The starting design was an antibody Fv modelled against an ASCH domain-containing protein, with its heavy-chain loops spanning two neighbouring stretches of the target and its light chain adding charged contacts alongside.

Target sequence: MNHIVYLDHKANELENLKSGEKTMIIRGAMGRRTPYGEVSVGDILYFIENKGDGLIKGAAEVKEVFNSGKLTKEESAELIEKHQDKLMLDTGLLKRFSGKRYIELFTITNFEVLEPFAFDRSKYPKMDDWLLVEDMETIKAQKT

Starting design: VH: QVQLQESGPGLVKPSETLSLTCTVSGFSGSVYAIHWVRQAPGKGLEWLGVIYKSGRAYYNTPFTSRLTISVDTSKNQFSLKLSSVTAADTAVYYCARKHQQAFAHWGQGTLVTVSS VL: EIVLTQSPDFQSVTPKEKVTITCRASQSISDDLHWYQQKPDQSPKLLIKHASTLESGIPSRFSGSGSGTDFTLTINSLEAEDAATYYCQQSYDALRTFGQGTKLEIK

Predicted structure:
Amino acid sequence: MNHIVYLDHKANELENLKSGEKTMIIRGAMGRRTPYGEVSVGDILYFIENKGDGLIKGAAEVKEVFNSGKLTKEESAELIEKHQDKLMLDTGLLKRFSGKRYIELFTITNFEVLEPFAFDRSKYPKMDDWLLVEDMETIKAQKT
Amino acid sequence: QVQLQESGPGLVKPSETLSLTCTVSGFSGSVYAIHWVRQAPGKGLEWLGVIYKSGRAYYNTPFTSRLTISVDTSKNQFSLKLSSVTAADTAVYYCARKHQQAFAHWGQGTLVTVSS
Amino acid sequence: EIVLTQSPDFQSVTPKEKVTITCRASQSISDDLHWYQQKPDQSPKLLIKHASTLESGIPSRFSGSGSGTDFTLTINSLEAEDAATYYCQQSYDALRTFGQGTKLEIK
Repeated sequence: MNHIVYLDHKANELENLKSGEKTMIIRGAMGRRTPYGEVSVGDILYFIENKGDGLIKGAAEVKEVFNSGKLTKEESAELIEKHQDKLMLDTGLLKRFSGKRYIELFTITNFEVLEPFAFDRSKYPKMDDWLLVEDMETIKAQKT
Repeated sequence: QVQLQESGPGLVKPSETLSLTCTVSGFSGSVYAIHWVRQAPGKGLEWLGVIYKSGRAYYNTPFTSRLTISVDTSKNQFSLKLSSVTAADTAVYYCARKHQQAFAHWGQGTLVTVSS
Repeated sequence: EIVLTQSPDFQSVTPKEKVTITCRASQSISDDLHWYQQKPDQSPKLLIKHASTLESGIPSRFSGSGSGTDFTLTINSLEAEDAATYYCQQSYDALRTFGQGTKLEIK
């Protein structure tokens, strides 16, 4: 399975992945929303920035998957703090995710800078920041 | 080819504040976190804490009341201050940068002696 | 706190011998264990990351193995320049810890 993952440009998430200092991706919500339970070890994550040029610029393989059970606010904050050296969240992202009832943590390996390419988002009708993609070749737009 | 260089005074009196700087150069990307590690003479390595380029710091538990780590983002300079020092704080102090969670880049270290 | 215990503390070795150093963690740390070499008056040097991945530029006589709680650093044919102190270090917990070190000397 492949995934298109929007990273926060303001928090330098992509830059932290490129530097090799960030090795973990977080998602979380008050309910079990995508990608909860939908990511497997060996899946490929393709990275794009939320306020960028719309181009995918990196990829990595999922090495480890953690889906939490229902967390209290305190448990949620403690979980995130325990993993902050891998997550490298800024103050804004810490505030966003601390206290969410369901947290997903994805350890990645083999991060690779890609030649930038666009993709056809027309198949995804929502403003989702995590897209499930069965075959990347079916949505890949030609690079200009 | 990341290069890290520690600097600061080699001698500090007991009860005073130890102050060090780590200057980062020679890299093709951004450095977003610097770790501090120390080694007392003839002893092992001890992790002190980390500072992120955002200014957020995290400290090893024994040092939370005495240690301050900070950053000057415009100069890629990272500072360490350890207050109320004793002879037990005599050590070589290193700054280090992680890559894939291992400390791939280390400064040369600077010896700080705490002595009357 | 995750405690790493190395064995032996000290070993006197002969060139071309196979040398084995162990590191045991107080809890499972997956493969989040790294090995460093430190020579006198020098900074630590990364050898092995994630238990078994050889760092670029490190001679192939060095290897690492293990996961969970038991890890091994092996030097298959010791050279005189390998006389140093060796440390394991975990990154499983944000509170990074090191083993106490293993000193290798040449007979």

Binder residues carry H: or L: for the heavy or light chain, target residues have no prefix, and numbering is sequential along each chain. On one stretch, H:Tyr32 lay against Glu15 and Asn16, while CDR-H3 met Gly20 and Glu21. On the other, H:Tyr52 rested on Gln84 and Met88, H:Arg56 paired with Glu81, and L:Arg96 paired with Asp85. All structures and binding changes here came from a computational model, and none was measured.

Each design was made from the baseline, meaning the best design up to that point.

## Design 1: H:His99Tyr

The H:His99Tyr mutant showed enhanced predicted binding. Histidine had only grazed Ser19 and Gly20, whereas tyrosine settled against both. H:Tyr32 also reached Ser19, and L:Asp32 gained a salt bridge to Lys86, so the benefit may have been partly indirect. This became the baseline.

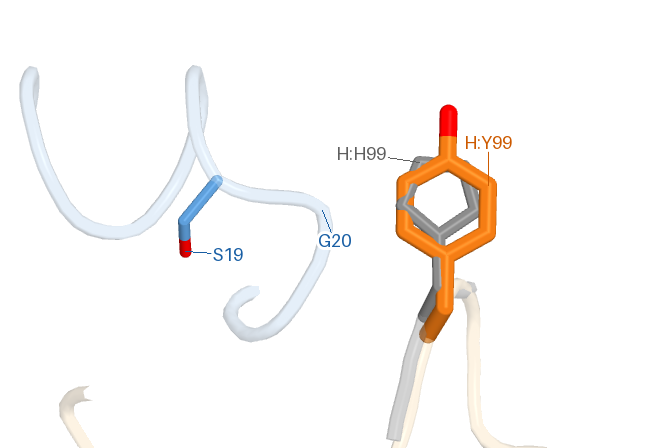
H:His99Tyr beside Ser19 and Gly20, with the old side chain gray, the new one orange and target residues blue. Only one of the repeated predictions is pictured each time, with dashes for its possible hydrogen bonds; the description keeps to bonds found in a majority of the models.

## Design 2: H:Arg56Ser

With H:Arg56Ser engineered in, the binder was predicted to be a looser partner. This CDR-H2 arginine had leaned on Leu94, which the short serine hardly reached. The pose shifted, and H:Tyr32 lost contacts with Glu15, Ser19 and Glu21. Arginine stayed.

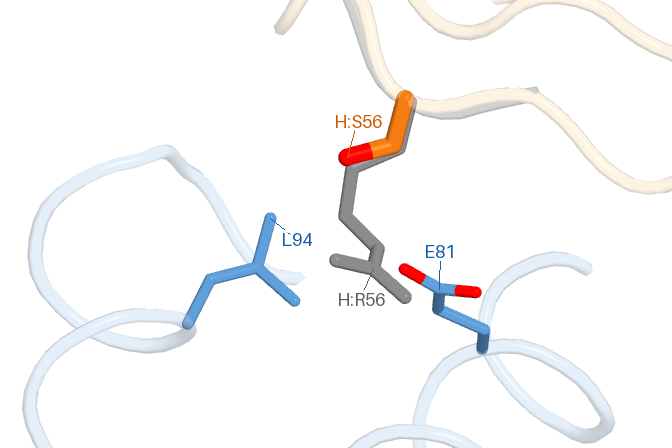
H:Arg56Ser near Glu81 and Leu94, with the old binder laid onto the new pose.

## Design 3: L:Ser91Glu

The L:Ser91Glu change sharply decreased predicted affinity. Serine in CDR-L3 had just brushed Lys86, and with glutamate the binder could not be placed reliably. A larger, negative side chain may have fitted poorly so close to Asp85. The change was dropped.

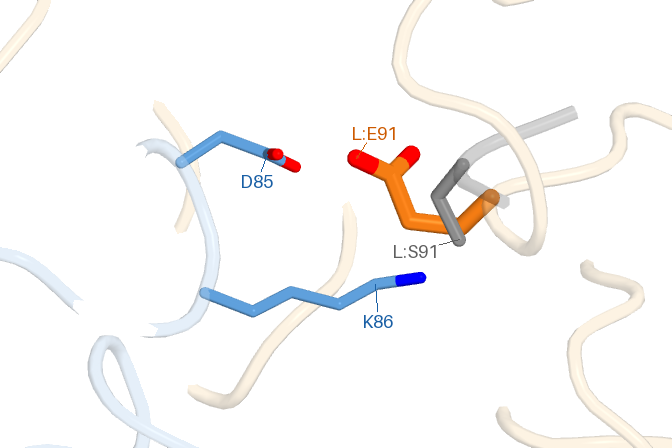
L:Ser91Glu near Asp85 and Lys86.

## Design 4: H:Lys98Arg

Computed affinity after H:Lys98Arg was greatly reduced. The CDR-H3 lysine had touched both stretches, lying against Glu21 while bonding to the side chain and backbone of Asp85. Arginine kept the charge but gave no dependable pose, suggesting that its broad, flat tip did not suit the site. Lysine was retained.

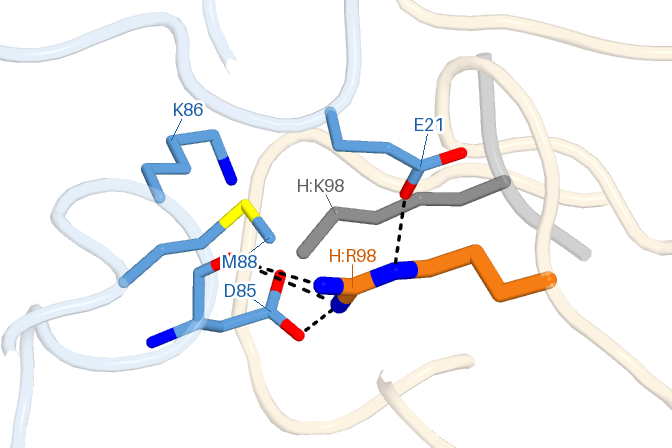
H:Lys98Arg among Glu21, Asp85, Lys86 and Met88.

## Design 5: H:Arg56Lys + H:Tyr99His

With H:Arg56Lys + H:Tyr99His in place, the binder was predicted to underperform the baseline. Lysine traded the Leu94 contact for a salt bridge to Glu81, and histidine replaced tyrosine's packing with a hydrogen bond to the Ser19 backbone. H:Tyr32 lost contacts too. Undoing the first design's change could explain the decline, leaving lysine's role uncertain. Neither was kept.

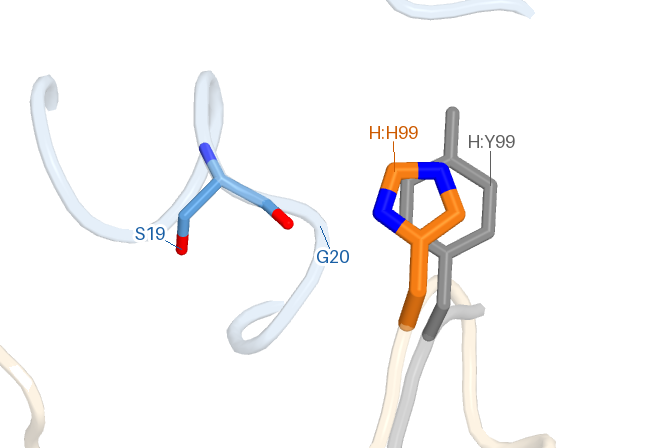
H:Tyr99His beside Ser19 and Gly20.

## Design 6: H:Tyr58Met

Changed by H:Tyr58Met, the binder was expected to bind less strongly. The CDR-H2 tyrosine had covered Glu81 and Gln84, while methionine only skimmed Glu81, and nearby H:Arg56 came away from Leu94. A rigid ring probably supported this patch better than a flexible chain. The baseline stood.

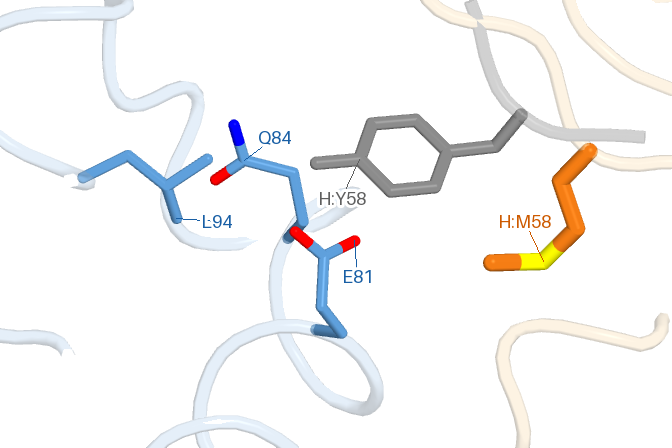
H:Tyr58Met near Glu81, Gln84 and Leu94.

## Design 7: H:Ser30Lys + H:Ala33Ser

The H:Ser30Lys + H:Ala33Ser mutant showed greatly enhanced predicted binding. In CDR-H1, H:Lys30 stayed on the fringe of Ser19 and Glu21, as serine had. H:Ser33 kept alanine's backbone hydrogen bond to Glu21 and added one through its hydroxyl, a natural partner for a carboxylate. Elsewhere, H:Tyr52 gained contact with Asp85, while L:Tyr92 lost its backbone bond to Lys86.

The hydroxyl offers a plausible explanation, but neither change was tested alone. Both entered the baseline.

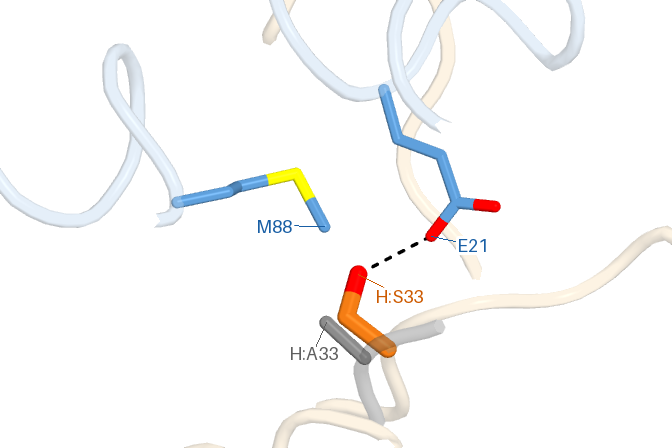
H:Ala33Ser beside Glu21 and Met88.

## Design 8: H:Ser33His

Introducing H:Ser33His made the binder a far looser partner in the model. Histidine reached Met88 but gave up the side-chain bond to Glu21, and neighbouring H:Tyr32 lost contacts with Glu15, Ser19 and Glu21. The ring probably crowded the loop, and new bonds elsewhere to Glu81 and Lys86 did not compensate. Serine stayed.

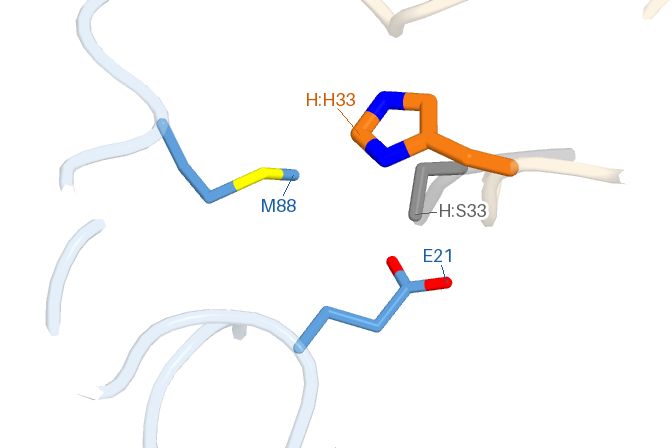
H:Ser33His beside Glu21 and Met88.

## Design 9: H:Ser33Thr + H:Arg97Tyr

Together, H:Ser33Thr + H:Arg97Tyr sharply decreased predicted affinity. Threonine lost serine's hydrogen bonds to Glu21. Tyrosine scarcely met that glutamate, whereas the CDR-H3 arginine had formed a salt bridge with it and bonded to the Ser19 backbone. Stripping these partners from Glu21 was the likely cost, even though H:Lys98 now paired with it. Both changes were discarded.

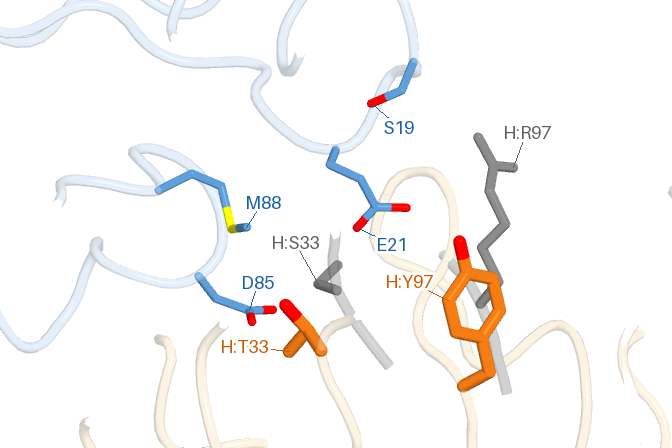
H:Ser33Thr + H:Arg97Tyr with Ser19, Glu21, Asp85 and Met88.

## Design 10: H:Tyr99Phe + L:Asp31Arg

Modelled affinity after H:Tyr99Phe + L:Asp31Arg was greatly reduced. No trustworthy pose emerged, so the new contacts were unknown. Phenylalanine merely removed a hydroxyl from the ring beside Ser19 and Gly20, while arginine reversed the CDR-L1 charge that had paired with Lys63. Repulsion is a reasonable guess, though the effects were not separated. The baseline was unchanged.

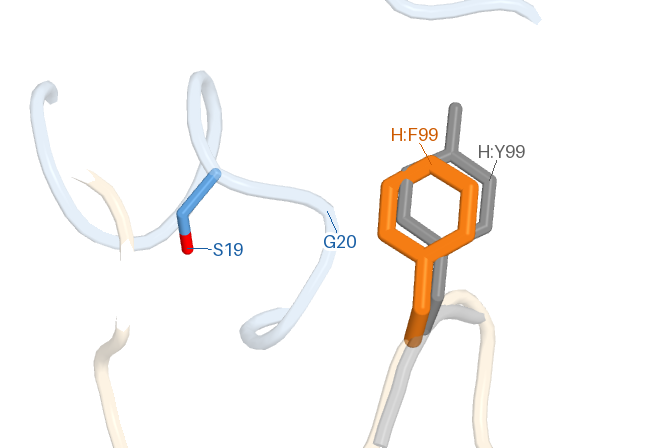
H:Tyr99Phe near Ser19 and Gly20, with the variant laid onto the earlier design's pose.

## Design 11: L:Asp32Trp

With L:Asp32Trp in place, predicted binding fell far below the baseline. The CDR-L1 aspartate had formed a salt bridge with Lys86, and the tryptophan variant had no convincing placement. Lost charge pairing and added bulk may both have mattered. Aspartate remained.

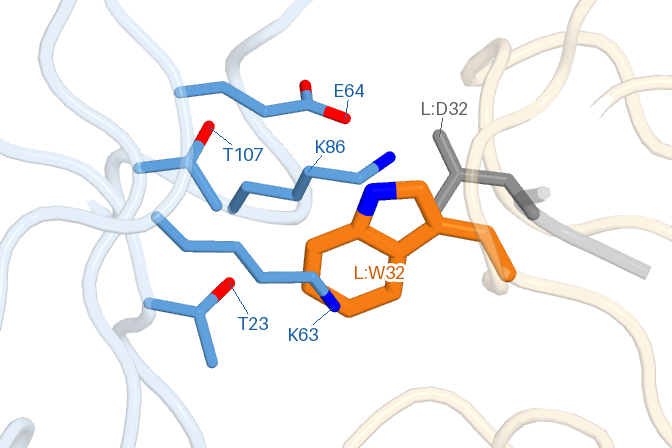
L:Asp32Trp near Thr23, Lys63, Glu64 and Lys86.

## Design 12: L:Tyr92Trp + L:Ala94His

After L:Tyr92Trp + L:Ala94His, the binder was expected to bind more strongly. Tryptophan lay against Lys82, as tyrosine had. Histidine preserved alanine's backbone bond with Lys82, while also nestling against Glu81 and Lys82 and hydrogen bonding to the Glu81 backbone. The pair seemingly gave CDR-L3 a fuller fit to this helix, and both were carried forward.

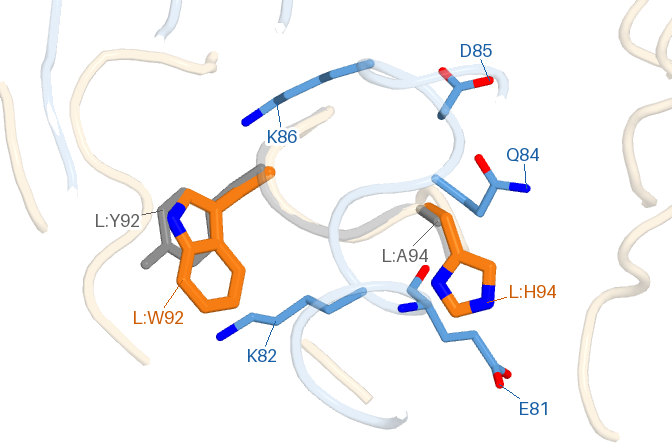
L:Tyr92Trp + L:Ala94His with Glu81, Lys82, Gln84, Asp85 and Lys86.

## Design 13: H:Arg56Ile

The H:Arg56Ile mutant showed enhanced computed binding. In this baseline, arginine had hydrogen bonded to Thr91 and rested on Leu94. Isoleucine sat against Asp90 in the adjoining loop instead. Given serine's earlier result, the position appeared to need enough side chain for packing more than it needed a charge. Isoleucine joined the baseline.

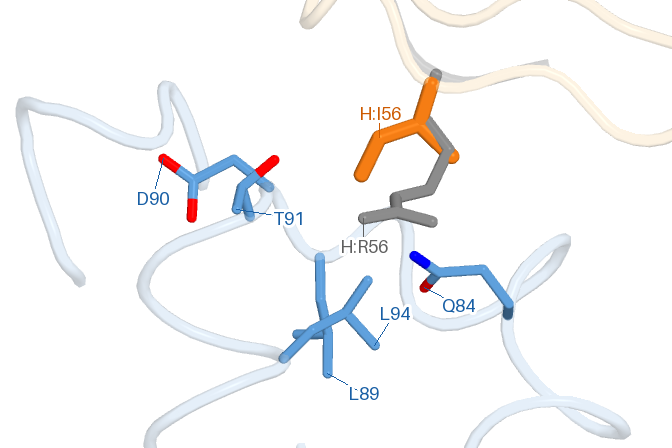
H:Arg56Ile near Asp90, Thr91 and Leu94.

## Design 14: H:Tyr99Asn

With H:Tyr99Asn engineered in, the binder was predicted to be about as tight a partner as before. Asparagine gave up most of the contact with Ser19 and Gly20, but H:Lys98 gained a hydrogen bond to the Glu21 backbone, perhaps offsetting the loss. A ring was apparently dispensable in this setting, although the baseline kept tyrosine.

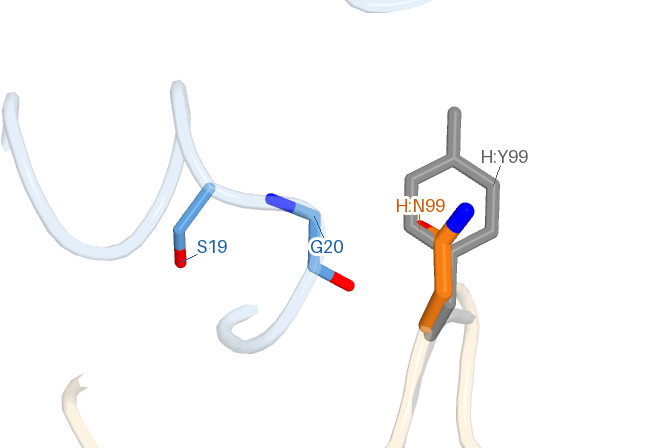
H:Tyr99Asn beside Ser19 and Gly20.

## Design 15: H:Tyr32Phe

The H:Tyr32Phe change left predicted affinity essentially unaltered. Phenylalanine covered Glu15, Asn16, Ser19 and Glu21 just as tyrosine had, and kept the backbone bond to Glu21. This suggested that the ring and backbone did the work, with little help from the hydroxyl. Tyrosine stayed.

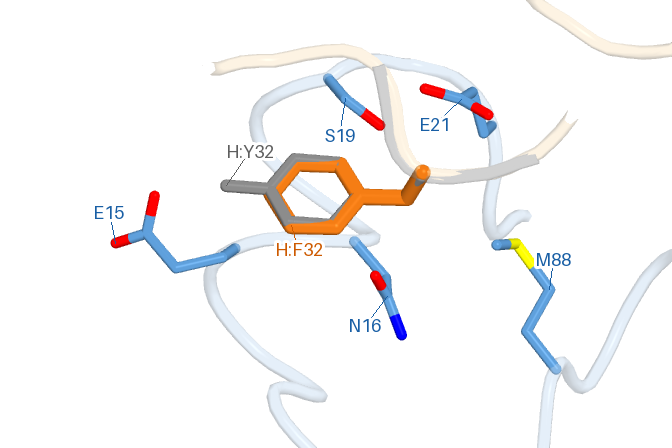
H:Tyr32Phe with Glu15, Asn16, Ser19 and Glu21.

## Design 16: H:Arg97Asn + L:Asp32Glu

Computed affinity after H:Arg97Asn + L:Asp32Glu was greatly reduced. Glutamate preserved the salt bridge to Lys86, but the short, neutral asparagine made no lasting contact in place of arginine's bonds to Ser19 and Glu21. H:Tyr32 and H:Ser33 also lost their backbone bonds to Glu21. Disruption there was a likely cause, though the light-chain change may have contributed. Neither was adopted.

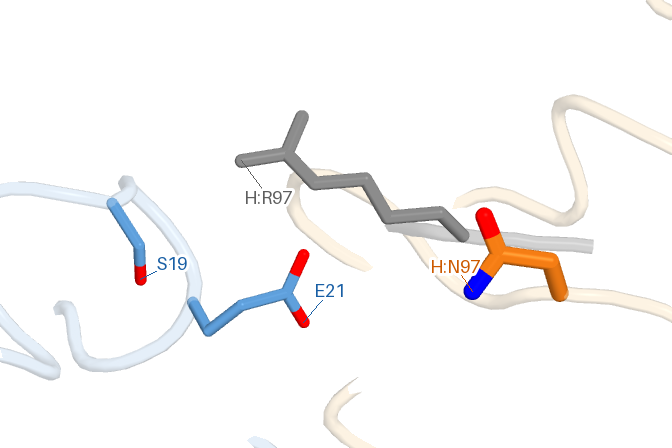
H:Arg97Asn near Ser19 and Glu21.

## Design 17: H:Ser33His + H:Arg97Tyr

With H:Ser33His + H:Arg97Tyr in place, the binder was predicted to underperform the baseline by a wide margin. Both new side chains hydrogen bonded to Glu21, but arginine's salt bridge was gone, as were the backbone bonds from H:Tyr32 and H:Ser33. The bulky rings apparently could not reproduce that arrangement. The baseline held.

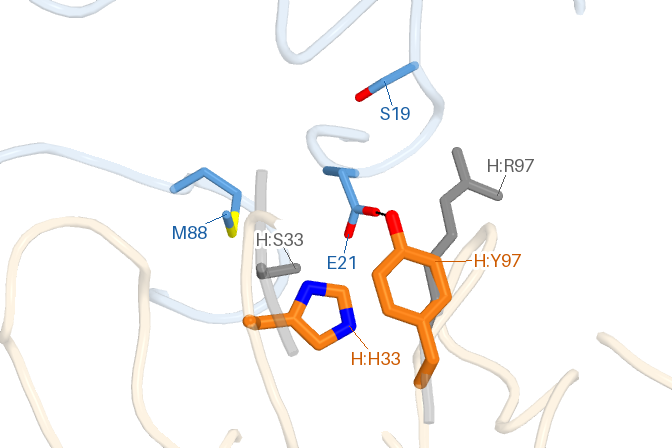
H:Ser33His + H:Arg97Tyr with Ser19, Glu21 and Met88.

## What the predictions favor

Design 13 was the best overall, with predicted binding far better than the start. It carried H:Ser30Lys + H:Ala33Ser + H:Arg56Ile + H:His99Tyr + L:Tyr92Trp + L:Ala94His, and its interface was modelled with confidence.

Final design: VH: QVQLQESGPGLVKPSETLSLTCTVSGFSGKVYSIHWVRQAPGKGLEWLGVIYKSGIAYYNTPFTSRLTISVDTSKNQFSLKLSSVTAADTAVYYCARKYQQAFAHWGQGTLVTVSS VL: EIVLTQSPDFQSVTPKEKVTITCRASQSISDDLHWYQQKPDQSPKLLIKHASTLESGIPSRFSGSGSGTDFTLTINSLEAEDAATYYCQQSWDHLRTFGQGTKLEIK

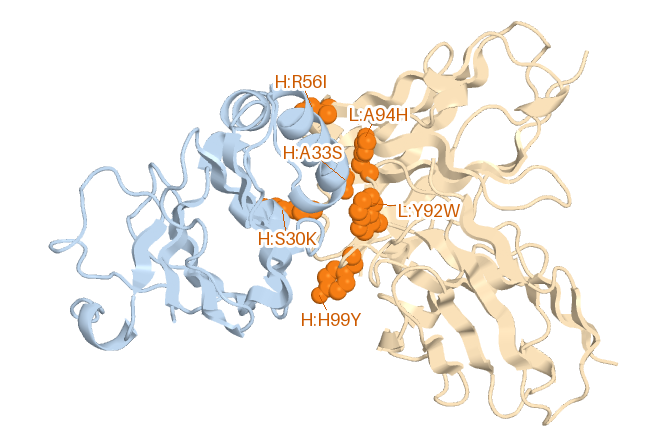
The final complex, with the target pale blue, the binder pale orange and side chains that differ from the start as orange spheres.

The predictions favor a binder that surrounds Glu21 and Asp85 with well-fitted polar partners. For Glu21, that means a small hydrogen-bond donor at H:Ser33, a long positive side chain at H:Arg97 and an adjacent ring at H:32, either tyrosine or phenylalanine. Asp85 is held by H:His35, H:Tyr52, L:Arg96 and H:Lys98, which links the two sites. Acidic side chains at L:31 and L:32 complement Lys63 and Lys86.

Around that core, the predictions favor packing: an aromatic ring at H:58, isoleucine at H:56, and L:Trp92 with L:His94 against the helix bearing Glu81 and Lys82. H:99 accepts tyrosine or asparagine. They disfavor bulk at H:33, serine at H:56, tryptophan at L:32, glutamate at L:91 and combinations that remove H:Arg97 or reverse the charge of L:Asp31. Even arginine in place of H:Lys98 is disfavored, suggesting that this target needs shape matched as closely as charge.